A methionine in a surface loop of the target, followed directly by a leucine, offered a nonpolar patch to the first helix of a 93-residue minibinder. The target was a bacterial Trm112 family protein.

Target sequence: MISKDFLEILACPLCKSDLRIDGEVLVCTHAPCGCRYAVQDDIPNMLVEDAARPCPKCGENRKWEPDADSLTCPKCGEKFVWQRAGTRAR

Starting binder sequence: SSRLQRKIAELYVVAFDRAFEKGEKESLKFLEKNKEDFKDNMFMFLERVEEGLGSAEDVLKRFNFFEKFYEDDEEMLEKIKSYKEKLEKIINQ

The predicted pose of the binder on its target:
Amino acid sequence: MISKDFLEILACPLCKSDLRIDGEVLVCTHAPCGCRYAVQDDIPNMLVEDAARPCPKCGENRKWEPDADSLTCPKCGEKFVWQRAGTRAR
Amino acid sequence: SSRLQRKIAELYVVAFDRAFEKGEKESLKFLEKNKEDFKDNMFMFLERVEEGLGSAEDVLKRFNFFEKFYEDDEEMLEKIKSYKEKLEKIINQ
């Protein structure tokens, strides 16, 4: 199990919100983001491409693509944007 | 980079970003503890910008901090300056 101390130094790699522990998964507490990051052998995999990214409205997993600026649910169209002020690559 | 290398680098980036948001003291504490291992993981800051996960302006602030911290390491300073040039190019496009 991942410790509370280790959890305090981590944040959601997508939206920077706090994480909570749900069994062997770290869950972003920002509901529109809601990404889930597996923990294996006490090592979190925090790559967004490997995360579960369930739509907050319908639960459908949202696709991740390089240079993405949003997650869009392929089933219901619900869109989440994590953009901060500033310049992206491109 | 290998997938394992990217997983490890992402942890360093996420953890450092949290320290950086708390201020200079927490940032120095993190880097002093992780000085050598952190050197091999800086590439992930740029990959995150290229993937839409960070802003080039914010990441440049982190690299200005790294340049100061690693000021006695000429090899590392060259790497940091190369990263900064890439970030500045992105900002100016």

Binder helix 1 lay across that pair, target M46 and L47, and formed salt bridges to nearby acidic residues, while helix 2 and the following loop extended the interface. Each trial mutated the best design so far, called the parent. All structures and outcomes here were computed, so they are plausible predictions that no measurement has checked.

## Trial 1: R3N

Binder R3, in helix 1, formed a salt bridge with target D50. Predicted binding by the R3N variant resembled that of the parent, which was retained. The asparagine made no lasting target contact, suggesting that this salt bridge contributed little.

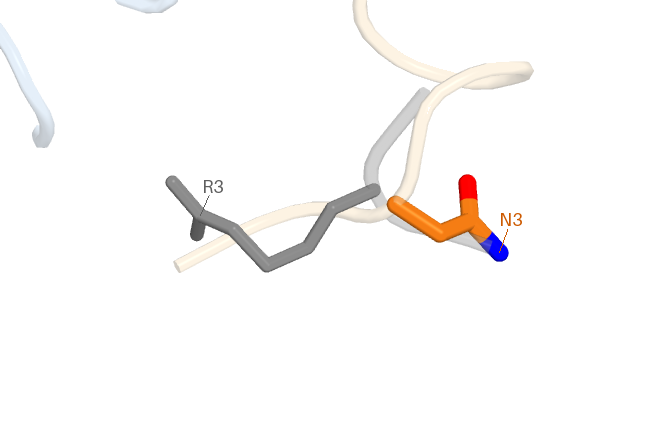
R3N is shown with the old binder overlaid on the new pose, the old side chain gray and the new orange; target residues, otherwise blue, are too distant to appear. These views use one predicted model apiece and draw its polar contacts as dashes; the discussion ignores those that don't recur across predictions.

## Trial 2: R6Y and R48W

Binder R6 touched target L47 and paired with E49, while binder R48, in helix 2, hydrogen-bonded to the backbone of target P13. In the model, binding fell far below the parent's after these mutations. The variant could not be placed reliably on the target. Exchanging flexible, charged arginines for bulky rings may have spoiled the fit, but neither mutation could be blamed individually.

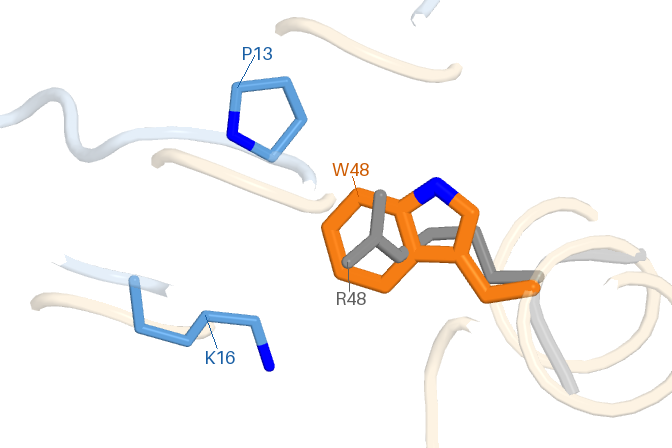
R48W is overlaid on the parent's pose beside target P13 and K16.

## Trial 3: E50I

Binder E50, in helix 2, rested against target A89. The E50I substitution reduced predicted affinity. Isoleucine kept that contact, while binder L11 gained target F6 and binder R6 lost target L47. These shifts did not clearly explain the decline.

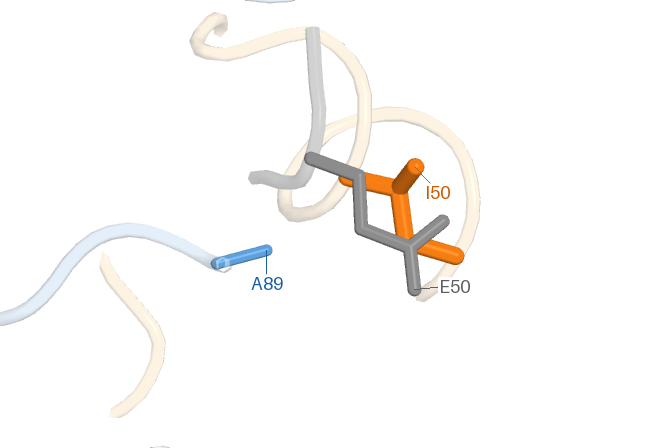
E50I is shown beside target A89.

## Trial 4: S55H

Binder S55, in the loop after helix 2, lay against target G86. Compared with the parent, S55H was predicted to be worse. Histidine met target A85 instead, binder L53 lost target L14, and the backbone hydrogen bond between binder A56 and target T87 disappeared. The larger side chain may have shifted the loop's seating.

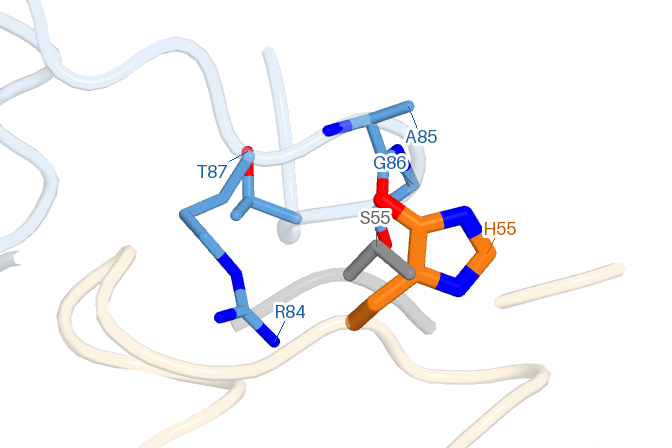
S55H is shown with target R84, A85, G86 and T87.

## Trial 5: R3Y and E50L

Binder R3 paired with target D50, and binder E50 touched target A89. Computed binding by the double variant trailed that of the parent. Tyrosine lay against target D50 and hydrogen-bonded to it, but leucine only grazed target D67, and binder L11 exchanged target M46 for F6. Given the E50I result, losing the glutamate was a plausible cause, though this trial did not isolate it.

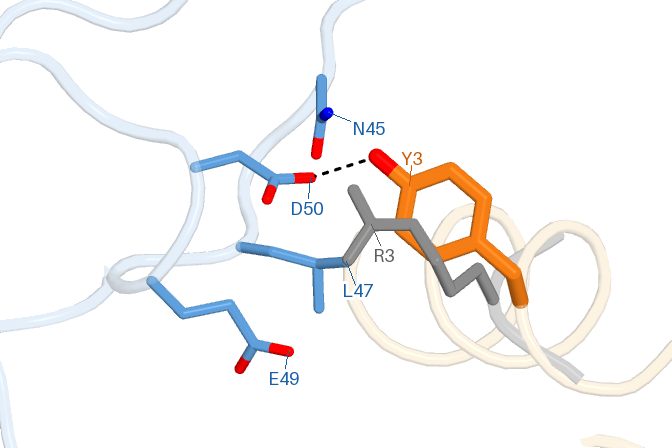
R3Y is shown with target N45, L47, E49 and D50.

## Trial 6: E10M, R18W and E50M

In helix 1, binder E10 touched target M46 and L47. Binder R18 contacted target I9 and L10, hydrogen-bonded to the E8 and L10 backbones, and paired with D18. Binder E50 met target A89. Modelled binding moved downward after the three mutations.

Binder M10 added target P13, but W18 kept only target I9, and M50 hardly reached target D67. Binder V14 also lost target A11 and P13. The bulky tryptophan may have disturbed helix 1, although the mutation at position 50 could also have been responsible.

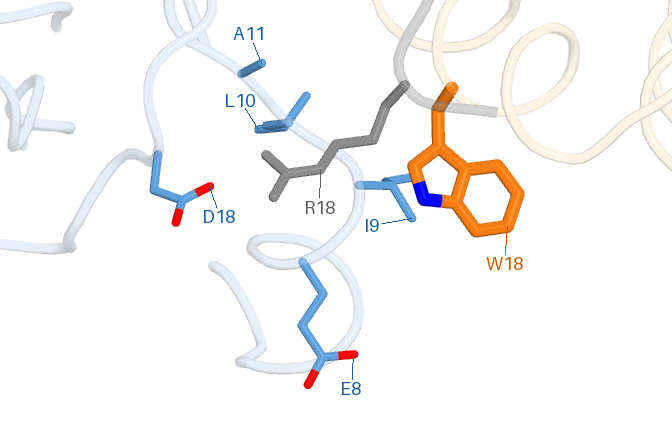
R18W is shown with target E8, I9, L10, A11 and D18.

## Trial 7: G54S

Binder G54, in the loop after helix 2, made marginal contact with target T87. The G54S substitution enhanced predicted affinity, and the variant became the parent. Serine merely brushed target R84, so contacts did not explain the gain. Because serine permits fewer backbone conformations than glycine, it may have steadied the loop.

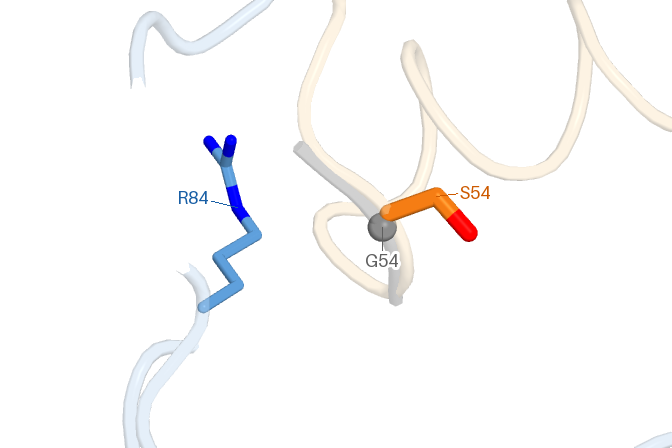
G54S is shown near target R84.

## Trial 8: R6K

Binder R6 lay along target L47 and formed a salt bridge with E49. Set against the parent, R6K came out about equal in the prediction. Lysine preserved both interactions, probably because it too carries a positive charge on a long, flexible stem.

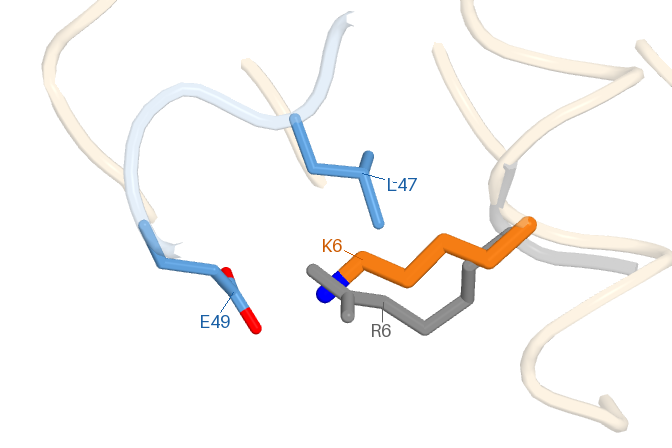
R6K is shown with target L47 and E49.

## Trial 9: R3A and A15Y

Binder R3 paired with target D50, and binder A15, further along helix 1, sat against target I9. Predicted binding by this variant fell far behind the parent's, and no dependable bound arrangement emerged. Since R3N had shed the salt bridge without apparent cost, the likelier cause was tyrosine crowding a space suited to alanine.

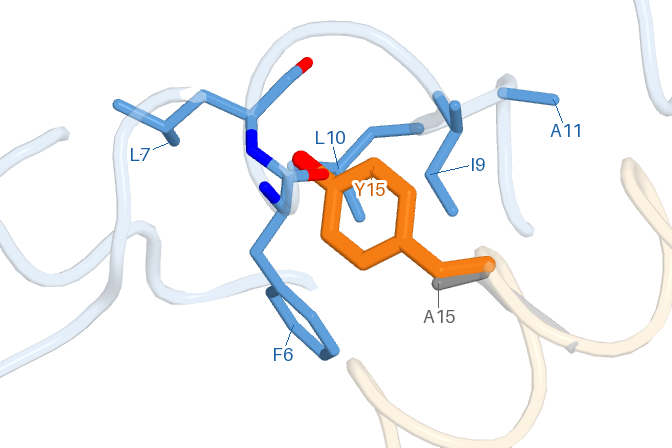
A15Y is overlaid on the parent's pose among target F6, L7, I9, L10 and A11.

## Trial 10: E10M and E51Q

Binder E10 lay on target M46 and L47. Binder E51, in helix 2, shared a backbone hydrogen bond with target D67 but sat near the similarly charged target E49. According to the model, binding moved upward, and both mutations were carried forward.

Methionine kept the contacts of binder E10, while glutamine kept the backbone bond and added contact with target W64. A nonpolar side chain on a nonpolar patch and relief of charge repulsion were both reasonable explanations, although binder E47 now lay near target E49. Neither mutation was tested alone.

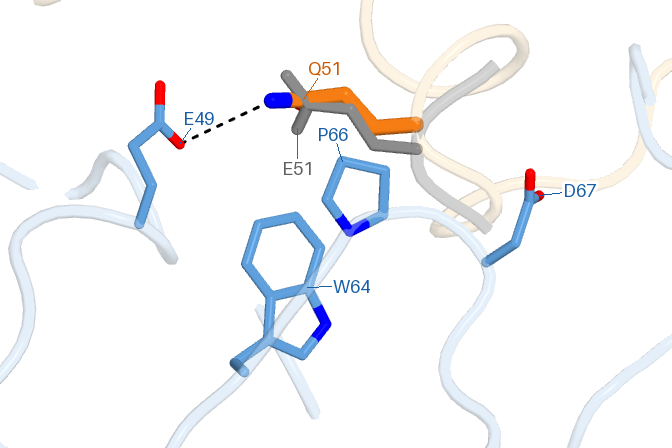
E51Q is shown with target E49, W64, P66 and D67.

## Trial 11: V14E and A56K

Binder V14, in helix 1, nestled among target L10, A11 and M46. Binder A56, in helix 3, shared a backbone hydrogen bond with target T87. Together the substitutions sharply reduced predicted affinity. Glutamate left valine's partners for target P13 and a salt bridge with K16, while lysine found no stable partner. Putting a charge into a nonpolar patch was probably costly, though A56K may have contributed.

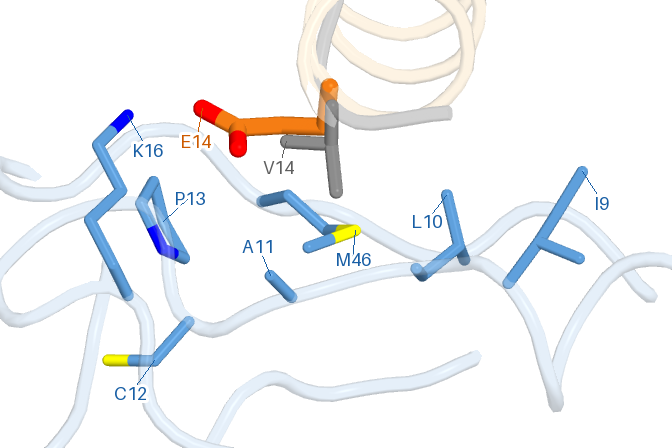
V14E is shown with target residues including L10, A11, P13, K16 and M46.

## Trial 12: V14I

Binder V14 again started against target L10, A11 and M46. Relative to the parent, V14I was computed to be roughly equivalent, and it was not kept. Isoleucine reached the same residues, while binder L11 lost target M46. The site apparently accommodated an extra carbon without rewarding it.

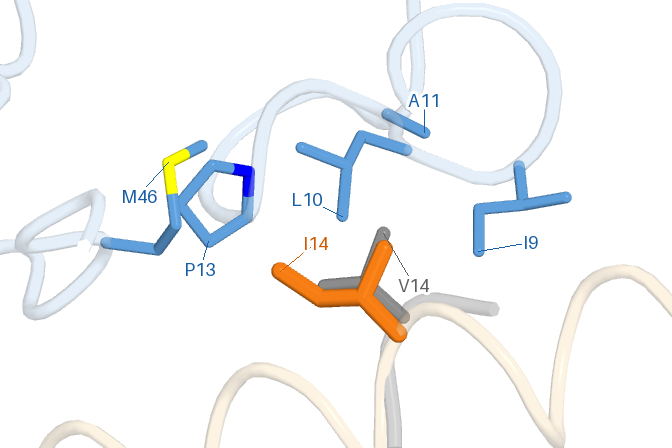
V14I is shown with target I9, L10, A11, P13 and M46.

## Trial 13: M10E, D40I and Q51E

Binder M10 touched target M46 and L47, binder Q51 met target W64 and D67, and binder D40, in helix 2, had no regular partner. The variant's expected binding trailed the parent's. The restored binder E51 lost target W64 and again faced target E49, while binder E10 kept methionine's partners and I40 stayed off the interface. This reversal supported the value of the trial 10 pair, although an effect of D40I could not be excluded.

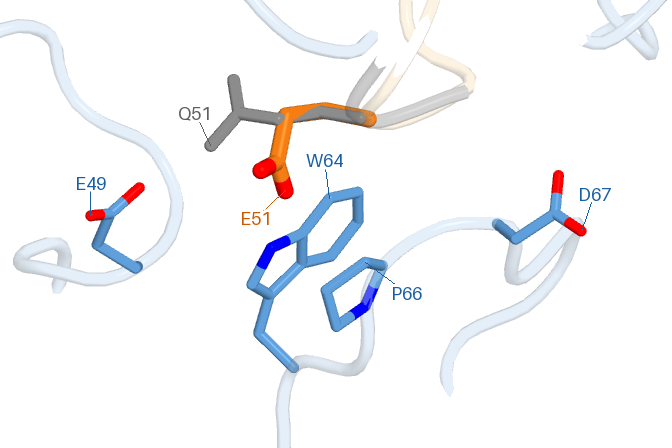
Q51E is shown with target E49, W64, P66 and D67.

## Trial 14: N41H

Binder N41, in helix 2, made no persistent target contact. Modelled binding moved neither appreciably up nor down after N41H, so the parent stayed. Histidine did not engage the target either, which probably explained the indifference.

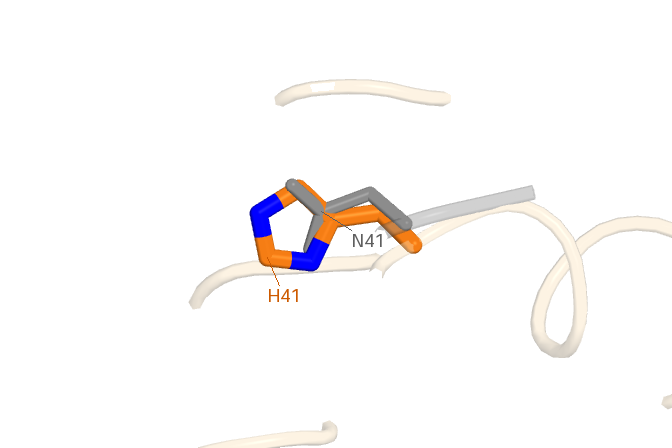
N41H is shown with no target residue near enough to draw.

## Trial 15: L4F, E50V and I91T

Binder L4, in helix 1, grazed target I43; binder E50 touched target A89; and binder I91, in helix 4, brushed target T87. The substitutions were together about neutral for predicted affinity and were not adopted.

Phenylalanine settled against target I43, valine skimmed target P66 and D67, and threonine had no steady partner. The binder loop gained contacts with target L14, K16 and W82, while contacts with target G86 and T87 were lost. Gains and losses may have cancelled.

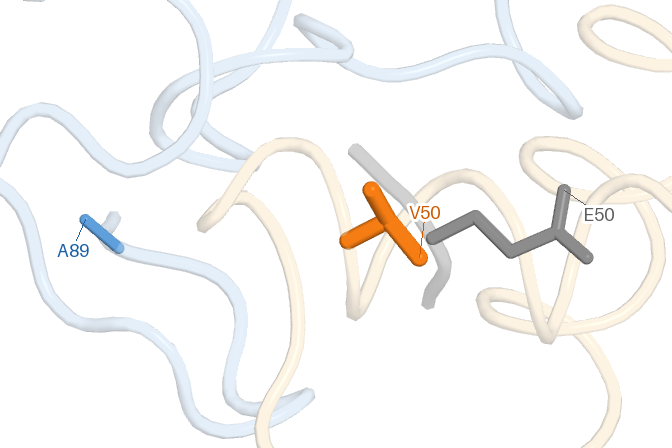
E50V is shown with target A89.

## Trial 16: L11I, K86E and E88K

Binder L11, in helix 1, contacted target F6, L10, P44 and M46, whereas binder K86 and E88, in helix 4, were off the interface. The prediction placed this variant above the parent, and all three mutations were carried forward.

Isoleucine retained target F6, P44 and M46 but not L10, and the swapped charges still did not engage the target. The contacts offered no clear explanation. Isoleucine's shape may have fitted better, or the charges may have stabilized the binder itself.

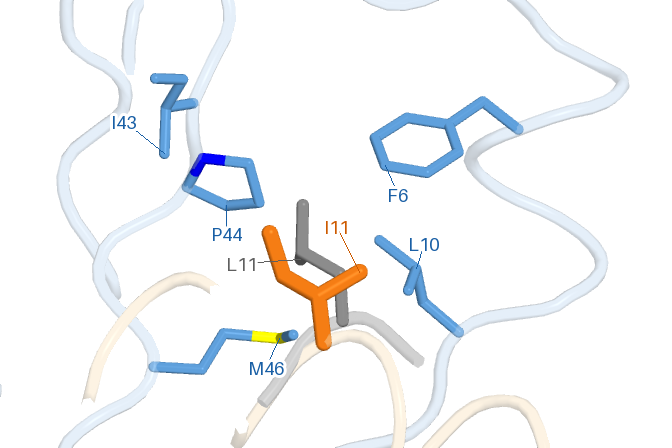
L11I is shown with target F6, L10, I43, P44 and M46.

## Trial 17: K7Q and R18V

Binder K7, in helix 1, lay against target N45 and L47. Binder R18 touched target I9, bonded to the E8 and L10 backbones, and paired with D18. Predicted binding by the variant resembled that of the parent, which remained in place. Glutamine kept lysine's contacts, and valine rested on target I9 and L10 without arginine's polar bonds. Those bonds thus seemed replaceable by compact nonpolar contact, at least alongside K7Q.

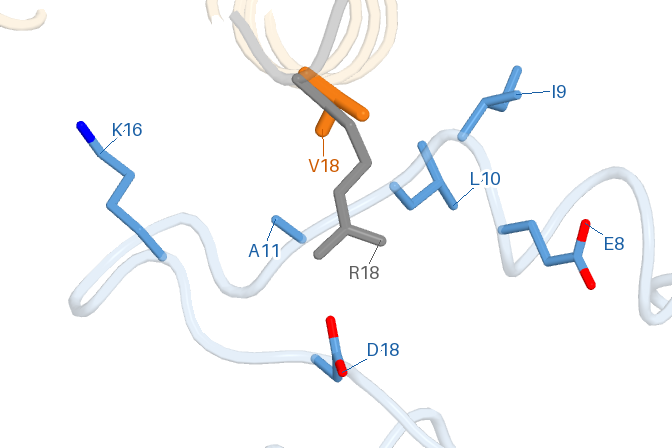
R18V is shown with target residues including E8, I9, L10 and D18.

## Trial 18: R48Y and G52Q

Binder R48 hydrogen-bonded to the target P13 backbone, close to the positive target K16. Binder G52, in the loop, lightly touched target D67 and R84. In the model, binding moved downward after these mutations.

Tyrosine leaned on target K16, and glutamine contacted target D67, A68 and R84, with hydrogen bonds to W82 and R84. However, the P13 bond disappeared, binder Q51 lost its backbone bond to target D67, and binder L53 lost target W64. The new contacts may have displaced more useful ones.

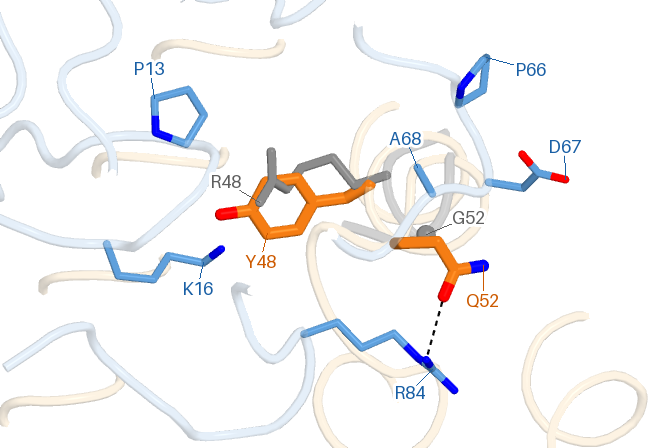
G52Q and R48Y are shown with target P13, K16, P66, D67, A68 and R84.

## The final design and the target's preferences

The best design came from trial 16 and carried E10M, L11I, E51Q, G54S, K86E and E88K. It was predicted to bind far better than the starting design, with a confidently modelled interface.

Final binder sequence: SSRLQRKIAMIYVVAFDRAFEKGEKESLKFLEKNKEDFKDNMFMFLERVEQGLSSAEDVLKRFNFFEKFYEDDEEMLEKIKSYKEELKKIINQ

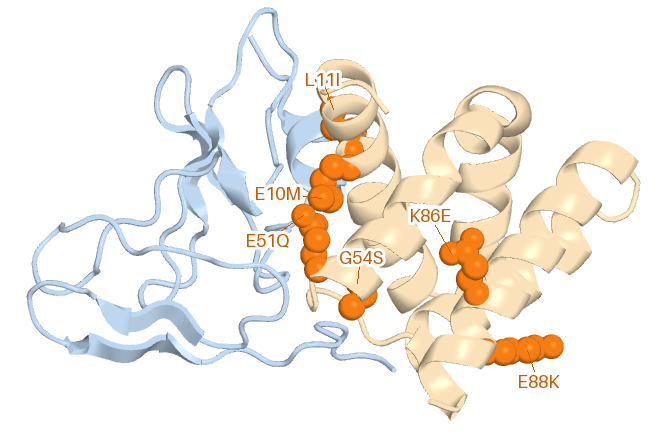
The final complex is shown with the target pale blue, the binder pale orange, and side chains that differ from the start as orange spheres.

The predictions favored a nonpolar face on binder helix 1, covering target F6, I9, L10, P13, P44, M46 and L47. That face held methionine at 10, isoleucine at 11, valine or isoleucine at 14, and a small alanine at 15. Around it, arginine or lysine at binder position 6 suited target E49, while position 3 tolerated asparagine, and positions 7 and 18 accepted glutamine and valine together.

In helix 2 and its loop, the favored binder had R48 bonding to the target P13 backbone, neutral Q51 and nonpolar L53 against target W64, and serine rather than glycine at 54.

The predictions disfavored histidine at binder position 55, and no variant with a nonpolar residue at 50 improved on its parent. They also argued against negative charge at 14 or 51 and aromatic rings at 6, 15, 18 or 48, although those warnings came from combined mutations and were less certain.